# Nanobody substitutions against a DUF2508 family protein

The target is a DUF2508 family protein from Tepidanaerobacter. The site spans two helical stretches, I21 to R32 and Y65 to T80, which mix hydrophobic and charged side chains, plus an N-terminal loop.

Target sequence: MLEQKICGHRRHHNRSAEMNILELQEALEHAREQLFQAEIKLDHTTDKELIDAAIYEQKSWEERYNFYLRKLREAFKKATTCGGG

The binder is a 119-residue nanobody, numbered sequentially rather than by an antibody scheme.

Starting sequence: QVKLQESGGGLVQPGGSLRLSCASSVPIRSLLYIGWYRQAPGKQRELVAGIIIGFADDYADSVKGRFTISRDDAKNTVFLQMNSLTTEDTAVYYCNAYARRSGEVYPYWGQGTQVTVSS

Predicted complex (target, then binder):
Amino acid sequence: MLEQKICGHRRHHNRSAEMNILELQEALEHAREQLFQAEIKLDHTTDKELIDAAIYEQKSWEERYNFYLRKLREAFKKATTCGGG
Amino acid sequence: QVKLQESGGGLVQPGGSLRLSCASSVPIRSLLYIGWYRQAPGKQRELVAGIIIGFADDYADSVKGRFTISRDDAKNTVFLQMNSLTTEDTAVYYCNAYARRSGEVYPYWGQGTQVTVSS
Repeated sequence: MLEQKICGHRRHHNRSAEMNILELQEALEHAREQLFQAEIKLDHTTDKELIDAAIYEQKSWEERYNFYLRKLREAFKKATTCGGG
Repeated sequence: QVKLQESGGGLVQPGGSLRLSCASSVPIRSLLYIGWYRQAPGKQRELVAGIIIGFADDYADSVKGRFTISRDDAKNTVFLQMNSLTTEDTAVYYCNAYARRSGEVYPYWGQGTQVTVSS
């Protein structure tokens, strides 16, 4: 076979309940950008309530980042098992 | 199209070391993933170590602390340093990568390199 497709052939069969590799990568990139933006807010804000809000937002994005990273690892494992060759 | 070429396999005694190389026809930064799988006779192909480009390295539990994945972007090459080898590490080692092409994700495999750990 000249090229190997990952499981879920032709994308029209992609699992609707699971994010695919590209969606997970985009989610990780977005989470990283949001973490950077929260850092900027912390560097430029002296208002206590806005600082607290930025800290909570940062923590939220850290948890999402870790979740998406775990799912991306799983997605590559599933694709490799299916694709065998 | 991504082409992958492994090298560095061979025969080594238990406790020894080997370094595998995987040369890519494209820059490593352009990939989504690159890493190593292995398959022993009669067994399923299993993850050894990989790099999720831009995010993280990943290791099988059985190789943590003994194997190290690394890359040289200038040479388009990924390495697997394997230390403290045991006979259970005997397998064909495959370089594997994923790349985006026309909005889809495609896997690519090298031909494999034999690693044999034997007294």

All structures and outcomes here are computed, and none has been tested experimentally. Each mutant is made from, and compared with, the best design so far.

## 1. F55V

F55, in the binder's CDR2, lies against target Q25, L28, R32 and Y65. Our model suggests that F55V severely hinders recognition of the target. The mutant has no reliable bound position, probably because valine cannot span the surface the ring covers. The starting design stays.

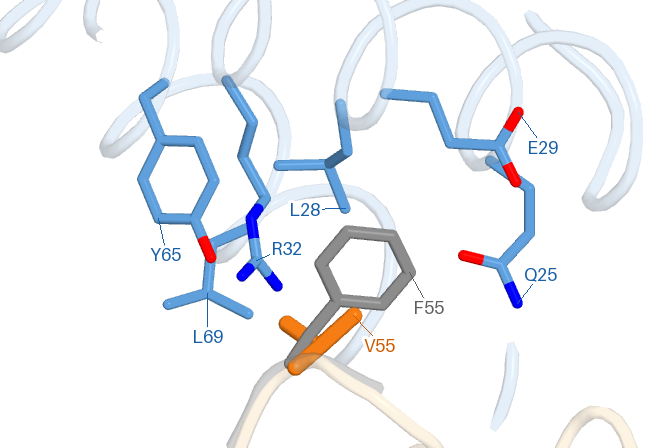
F55V beside target Q25, L28, R32 and Y65, with the old side chain gray, the new one orange and target residues blue. These views use one predicted model apiece and draw its polar contacts as dashes; the text follows the consensus of the predictions, so the two can differ.

## 2. R101K and Y106W

In CDR3, R101 has no stable target contact and Y106 grazes target K5. The predicted verdict on the pair is essentially unchanged binding. K101 is also unengaged, while W106 meets target Q4 to no evident benefit. Neither is kept.

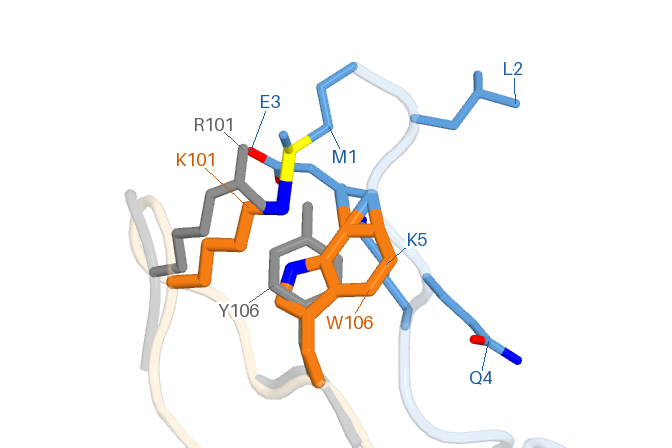
Y106W and R101K with target residues M1 to K5.

## 3. R29S and P107Q

Binder R29 (CDR1) has no lasting contact, while P107 (CDR3) rests on target K5. The binder bearing both substitutions is predicted to engage the target more tightly than the starting design does.

S29 stays unengaged. Q107 touches target I6 and forms a backbone-to-backbone hydrogen bond with target Q4. Binder Y98 gains contacts with target I21 and the F76 backbone, while framework Y37 and W109 lose target T80. Replacing proline frees a backbone NH, which may help, but neither substitution is tested alone. Both carry forward.

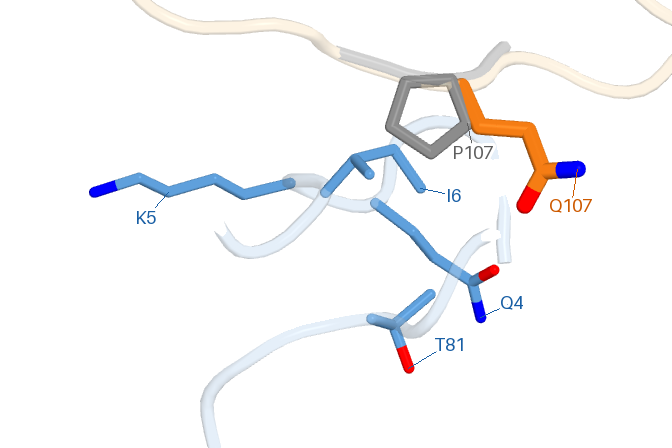
P107Q with target Q4, K5 and I6.

## 4. Y108S

Y108, in CDR3, contacts target E3. Y108S seems to leave predicted affinity intact. Serine only brushes target L2 and E3, while binder Q1 and Y106 pick up target E3 and Q4, respectively. The ring appears dispensable, but the substitution is not adopted.

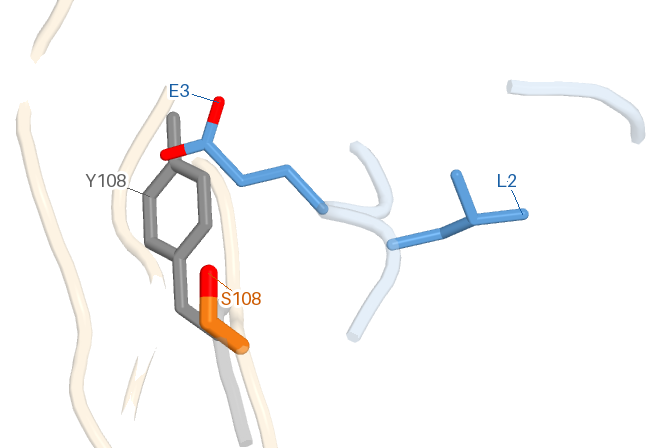
Y108S with target L2 and E3.

## 5. F55I and Y106W

Binder F55 now covers target Q25, L28, E29, R32 and Y65, and Y106 touches target E3 and K5. Carrying both substitutions, the binder is impaired in predicted binding. I55 retains only target L28, W106 meets target Q4 and K5, and binder I52 loses target R73. Since Y106W was tolerated in mutant 2, the missing ring at 55 is the likelier cause. Both are dropped.

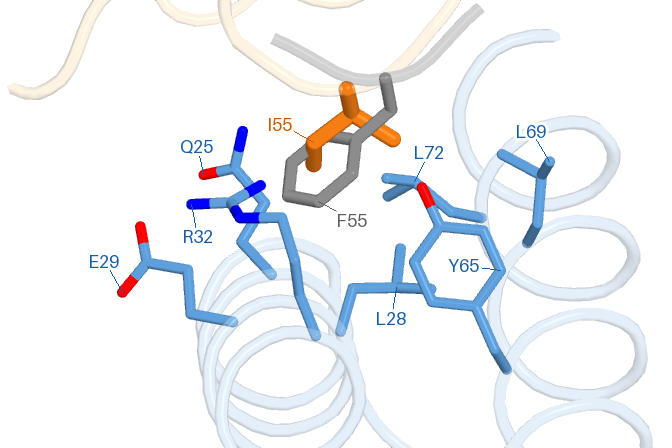
F55I with target Q25, L28, E29, R32 and Y65.

## 6. Y98F

Y98, in CDR3, contacts target I6, I21, F76 and A79 and hydrogen-bonds to the F76 backbone. Our model suggests that Y98F enhances recognition of the target.

F98 sits against target F76, A79 and T80. Binder L32 gains target F76, Y37 regains target T80, and Q107 now hydrogen-bonds to the target A79 backbone. Removing the hydroxyl costs a hydrogen bond but plausibly lets the ring and its neighbors settle better against the helix. Y98F carries forward.

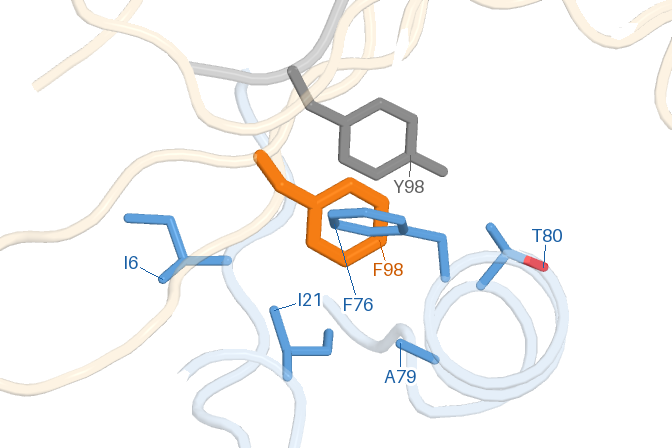
Y98F with target I6, I21, F76, A79 and T80.

## 7. Y33L and A56V

Y33 (CDR1) touches target F76, and A56 (CDR2) touches target L69. The computed verdict on the pair is reduced binding. Both new residues keep those partners and binder W109 hydrogen-bonds to target Q4, but binder Y37 and F98 lose target T80, and I52 loses target R73. Either substitution could be shifting the fit, and neither is kept.

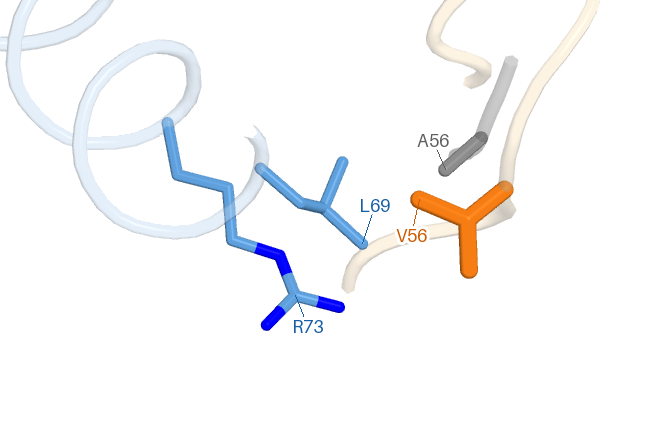
A56V with target L69 and R73.

## 8. G54I and D58P

In CDR2, the G54 backbone hydrogen-bonds to target R32, and D58 forms a salt bridge with target R73. The binder bearing both substitutions is expected to engage the target far less tightly than the best design so far does.

I54 keeps the bond and reaches target Q25 and E29, but P58 has no stable contact. Binder Y59 and D61 pick up target R73 and K77, respectively, while contacts with target L69 and T80 are lost. The missing salt bridge or a distorted loop could be responsible. Both are discarded.

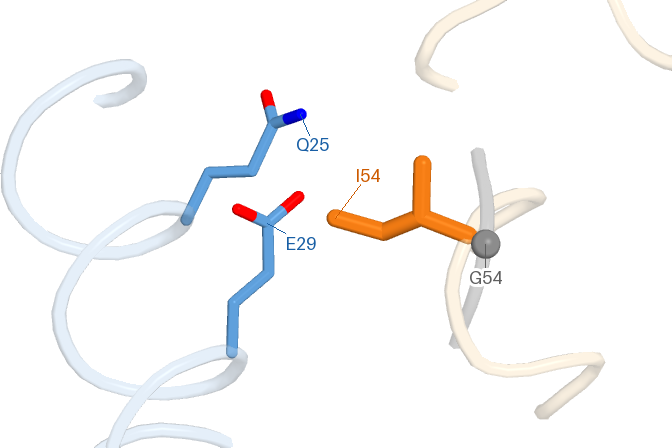
G54I with target Q25 and E29.

## 9. D58Q

This mutant changes only binder D58, the partner of target R73. D58Q seems to diminish predicted affinity. Glutamine still touches R73 but cannot form a salt bridge, so the charge probably matters. Binder Y37 gains a hydrogen bond to the target F76 backbone, but Y37 and F98 lose target T80, and Q107 loses target A79. D58 stays.

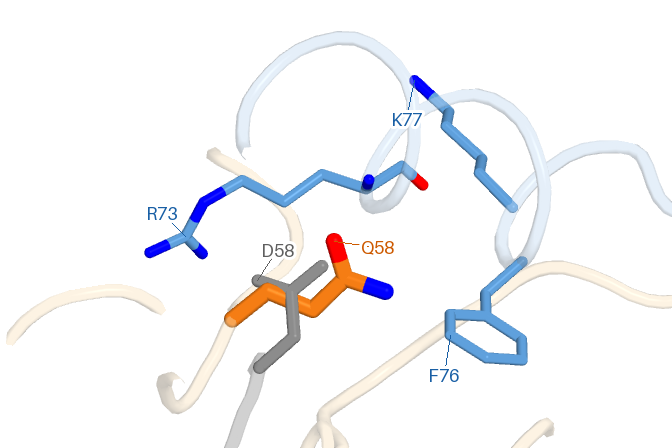
D58Q with target R73, F76 and K77.

## 10. Y33W and Q107I

Binder Y33 lies against target F76, and Q107 hydrogen-bonds to the target A79 backbone. Carrying both substitutions, the binder is about unchanged in predicted binding. W33 keeps F76, while I107 contacts target Q4, I6 and T80 and pairs with the Q4 backbone. Both positions appear tolerant of these residues, though opposing effects could cancel. Neither is adopted.

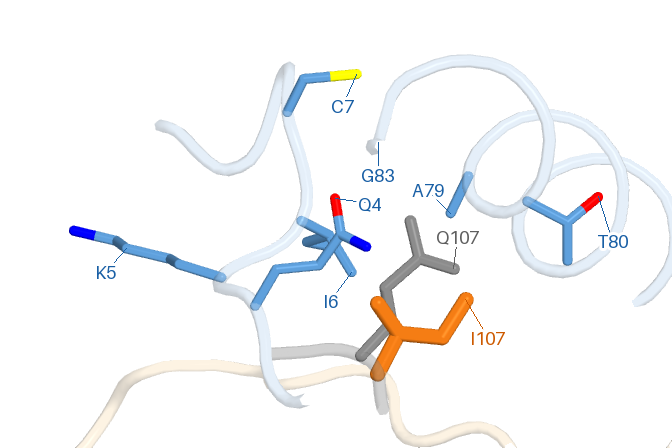
Q107I with target Q4, I6, A79 and T80.

## 11. Y33V

Binder Y33, next to target F76, is now replaced on its own. Our model suggests that Y33V strongly hinders recognition of the target. Valine still touches F76, but binder I52 loses it, and Y37 and F98 lose target T80, despite a new hydrogen bond from binder W109 to target Q4. A large ring here probably supports the surrounding packing. Y33 stays.

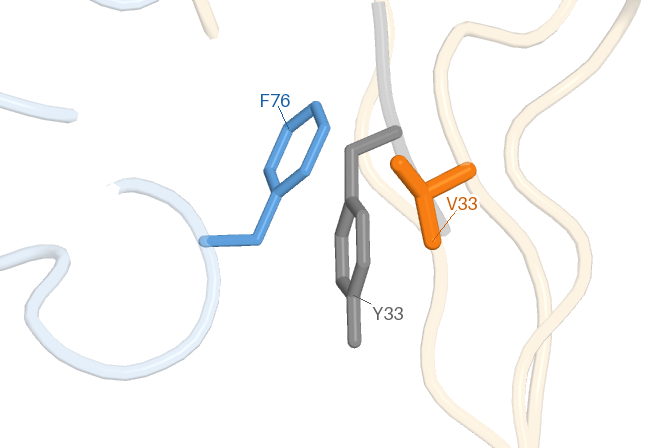
Y33V with target F76.

## 12. D57Y and Y108D

D57 (CDR2) skims target R73, and Y108 (CDR3) has no stable contact in the best design so far. The predicted verdict on the pair is roughly unchanged binding. Neither new residue engages the target, suggesting that both positions are peripheral. Neither is kept.

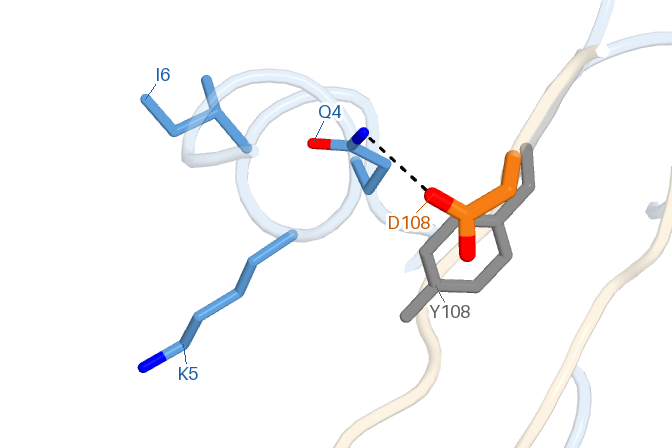
Y108D with target Q4, K5 and I6.

## 13. G54S

Binder G54 holds target R32 through a backbone hydrogen bond. The binder bearing G54S is predicted to engage the target about as tightly as the best design so far does. The bond survives, presumably because it needs no particular side chain. G54 is retained.

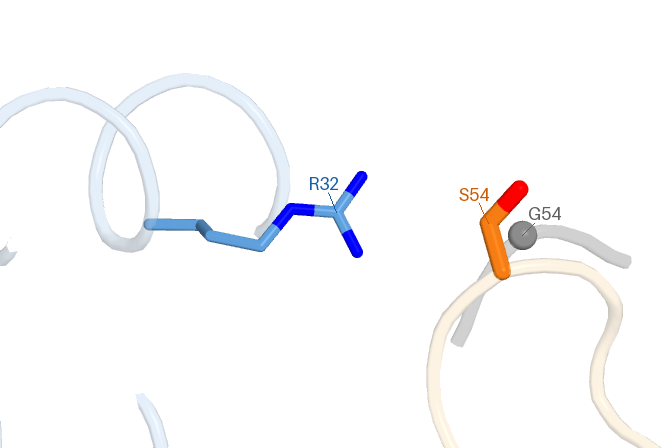
G54S with target R32.

## 14. R100W and V105E

In CDR3, R100 touches target L22, and V105 touches target I21 and L22. Together, the substitutions seem to diminish predicted affinity sharply. W100 keeps L22, while E105 contacts target I6 and I21 and hydrogen-bonds to the I6 and L22 backbones. The contacts do not explain the drop. Burying a charge among hydrophobic residues may be costly, but tryptophan's bulk could also contribute. Both are dropped.

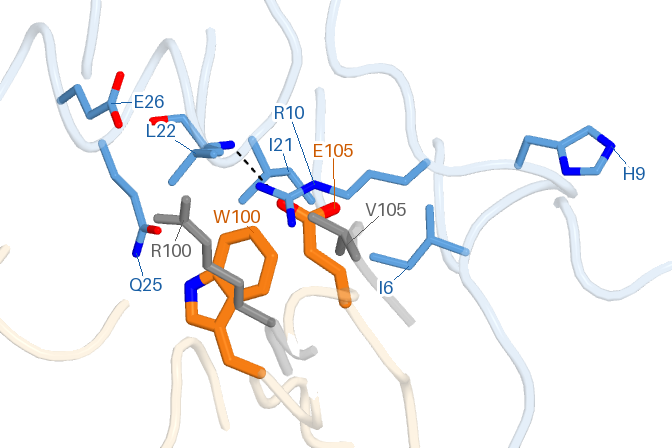
V105E and R100W with target I6, I21 and L22.

## 15. D58Y

Binder D58, salt-bridged to target R73, becomes aromatic. Carrying D58Y, the binder is impaired in predicted binding. Tyrosine lies against R73 without the salt bridge, and as with glutamine, contact alone apparently cannot replace charge pairing. D58 stays.

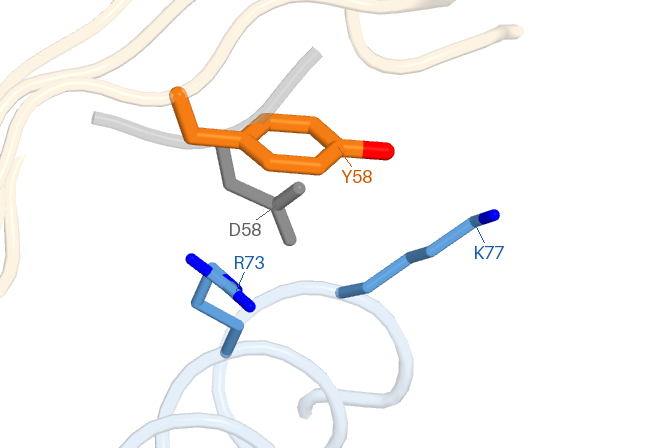
D58Y with target R73 and K77.

## 16. Y108R

Binder Y108 has no firm hold on the target. Our model suggests that Y108R has little effect on recognition. Arginine reaches target E3, but like serine and aspartate it makes no clear difference, consistent with a peripheral position. It is not adopted.

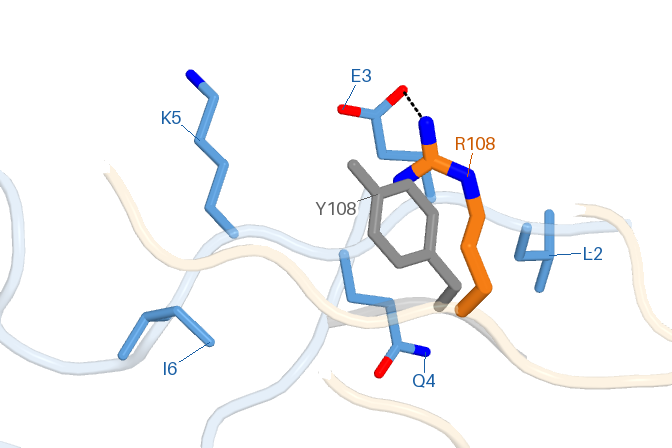
Y108R with target residues L2 to I6.

## 17. Y33Q and F98H

Binder Y33 and F98 both touch target F76, and F98 also covers target A79 and T80. The computed verdict on the pair is reduced binding. Both new residues contact only F76. Binder Y37 and W109 lose target T80, and Q107 loses target A79. More polar side chains probably suit this patch less well, though their effects cannot be separated. Neither is kept.

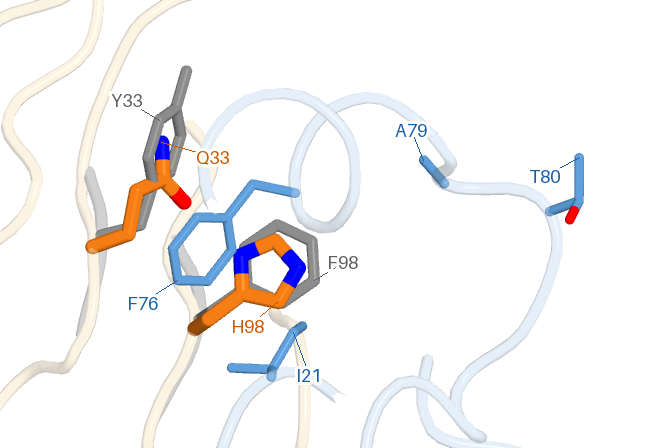
F98H and Y33Q with target I21, F76, A79 and T80.

## 18. F55W and F98Y

Binder F55 covers target L28, E29, R32 and Y65, while F98 covers target F76, A79 and T80. The binder bearing both substitutions is predicted to engage the target less tightly than the best design so far does.

W55 keeps the same partners. Y98 resumes its earlier contacts, while binder Y37 and W109 lose target T80 and Q107 loses target A79. Undoing Y98F may suffice to explain the result, leaving tryptophan's effect uncertain. Both are dropped.

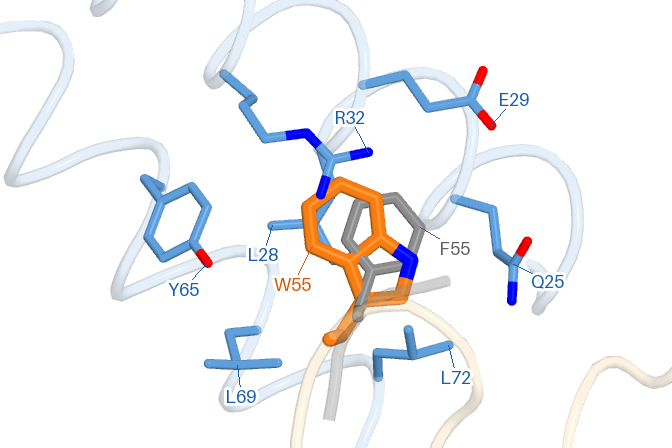
F55W with target L28, E29, R32 and Y65.

## What the predictions favor

The best design overall is mutant 6, carrying R29S, Y98F and P107Q. Its predicted binding is far better than that of the start, with moderate confidence in the modelled interface.

Final sequence: QVKLQESGGGLVQPGGSLRLSCASSVPISSLLYIGWYRQAPGKQRELVAGIIIGFADDYADSVKGRFTISRDDAKNTVFLQMNSLTTEDTAVYYCNAFARRSGEVYQYWGQGTQVTVSS

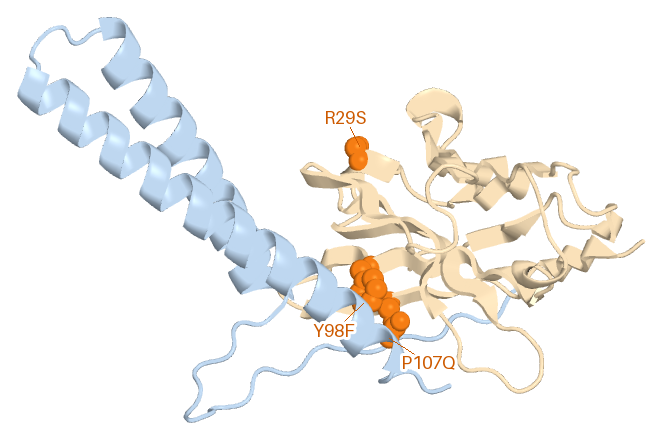
The final complex, with the target pale blue, the binder pale orange and side chains that differ from the start as orange spheres.

Around target F76, A79 and T80, the predictions favor a hydrophobic cluster: phenylalanine at binder 98 and a large aromatic at 33, supported by L32, Y37, I52 and W109. In CDR2, they favor phenylalanine at 55 against target L28, R32 and Y65, and aspartate at 58 opposite target R73. Glycine or serine at 54 preserves the backbone bond to target R32.

Binder R100 and V105 cover target I21 and L22 and are safest left alone. Glutamine at 107 accompanies a predicted gain over proline, although only together with R29S. Binder positions 57, 101, 106 and 108 appear permissive.

The predictions argue against aliphatic residues at binder 33 or 55, a neutral residue at 58, a hydroxyl on the ring at 98, and R100W combined with V105E.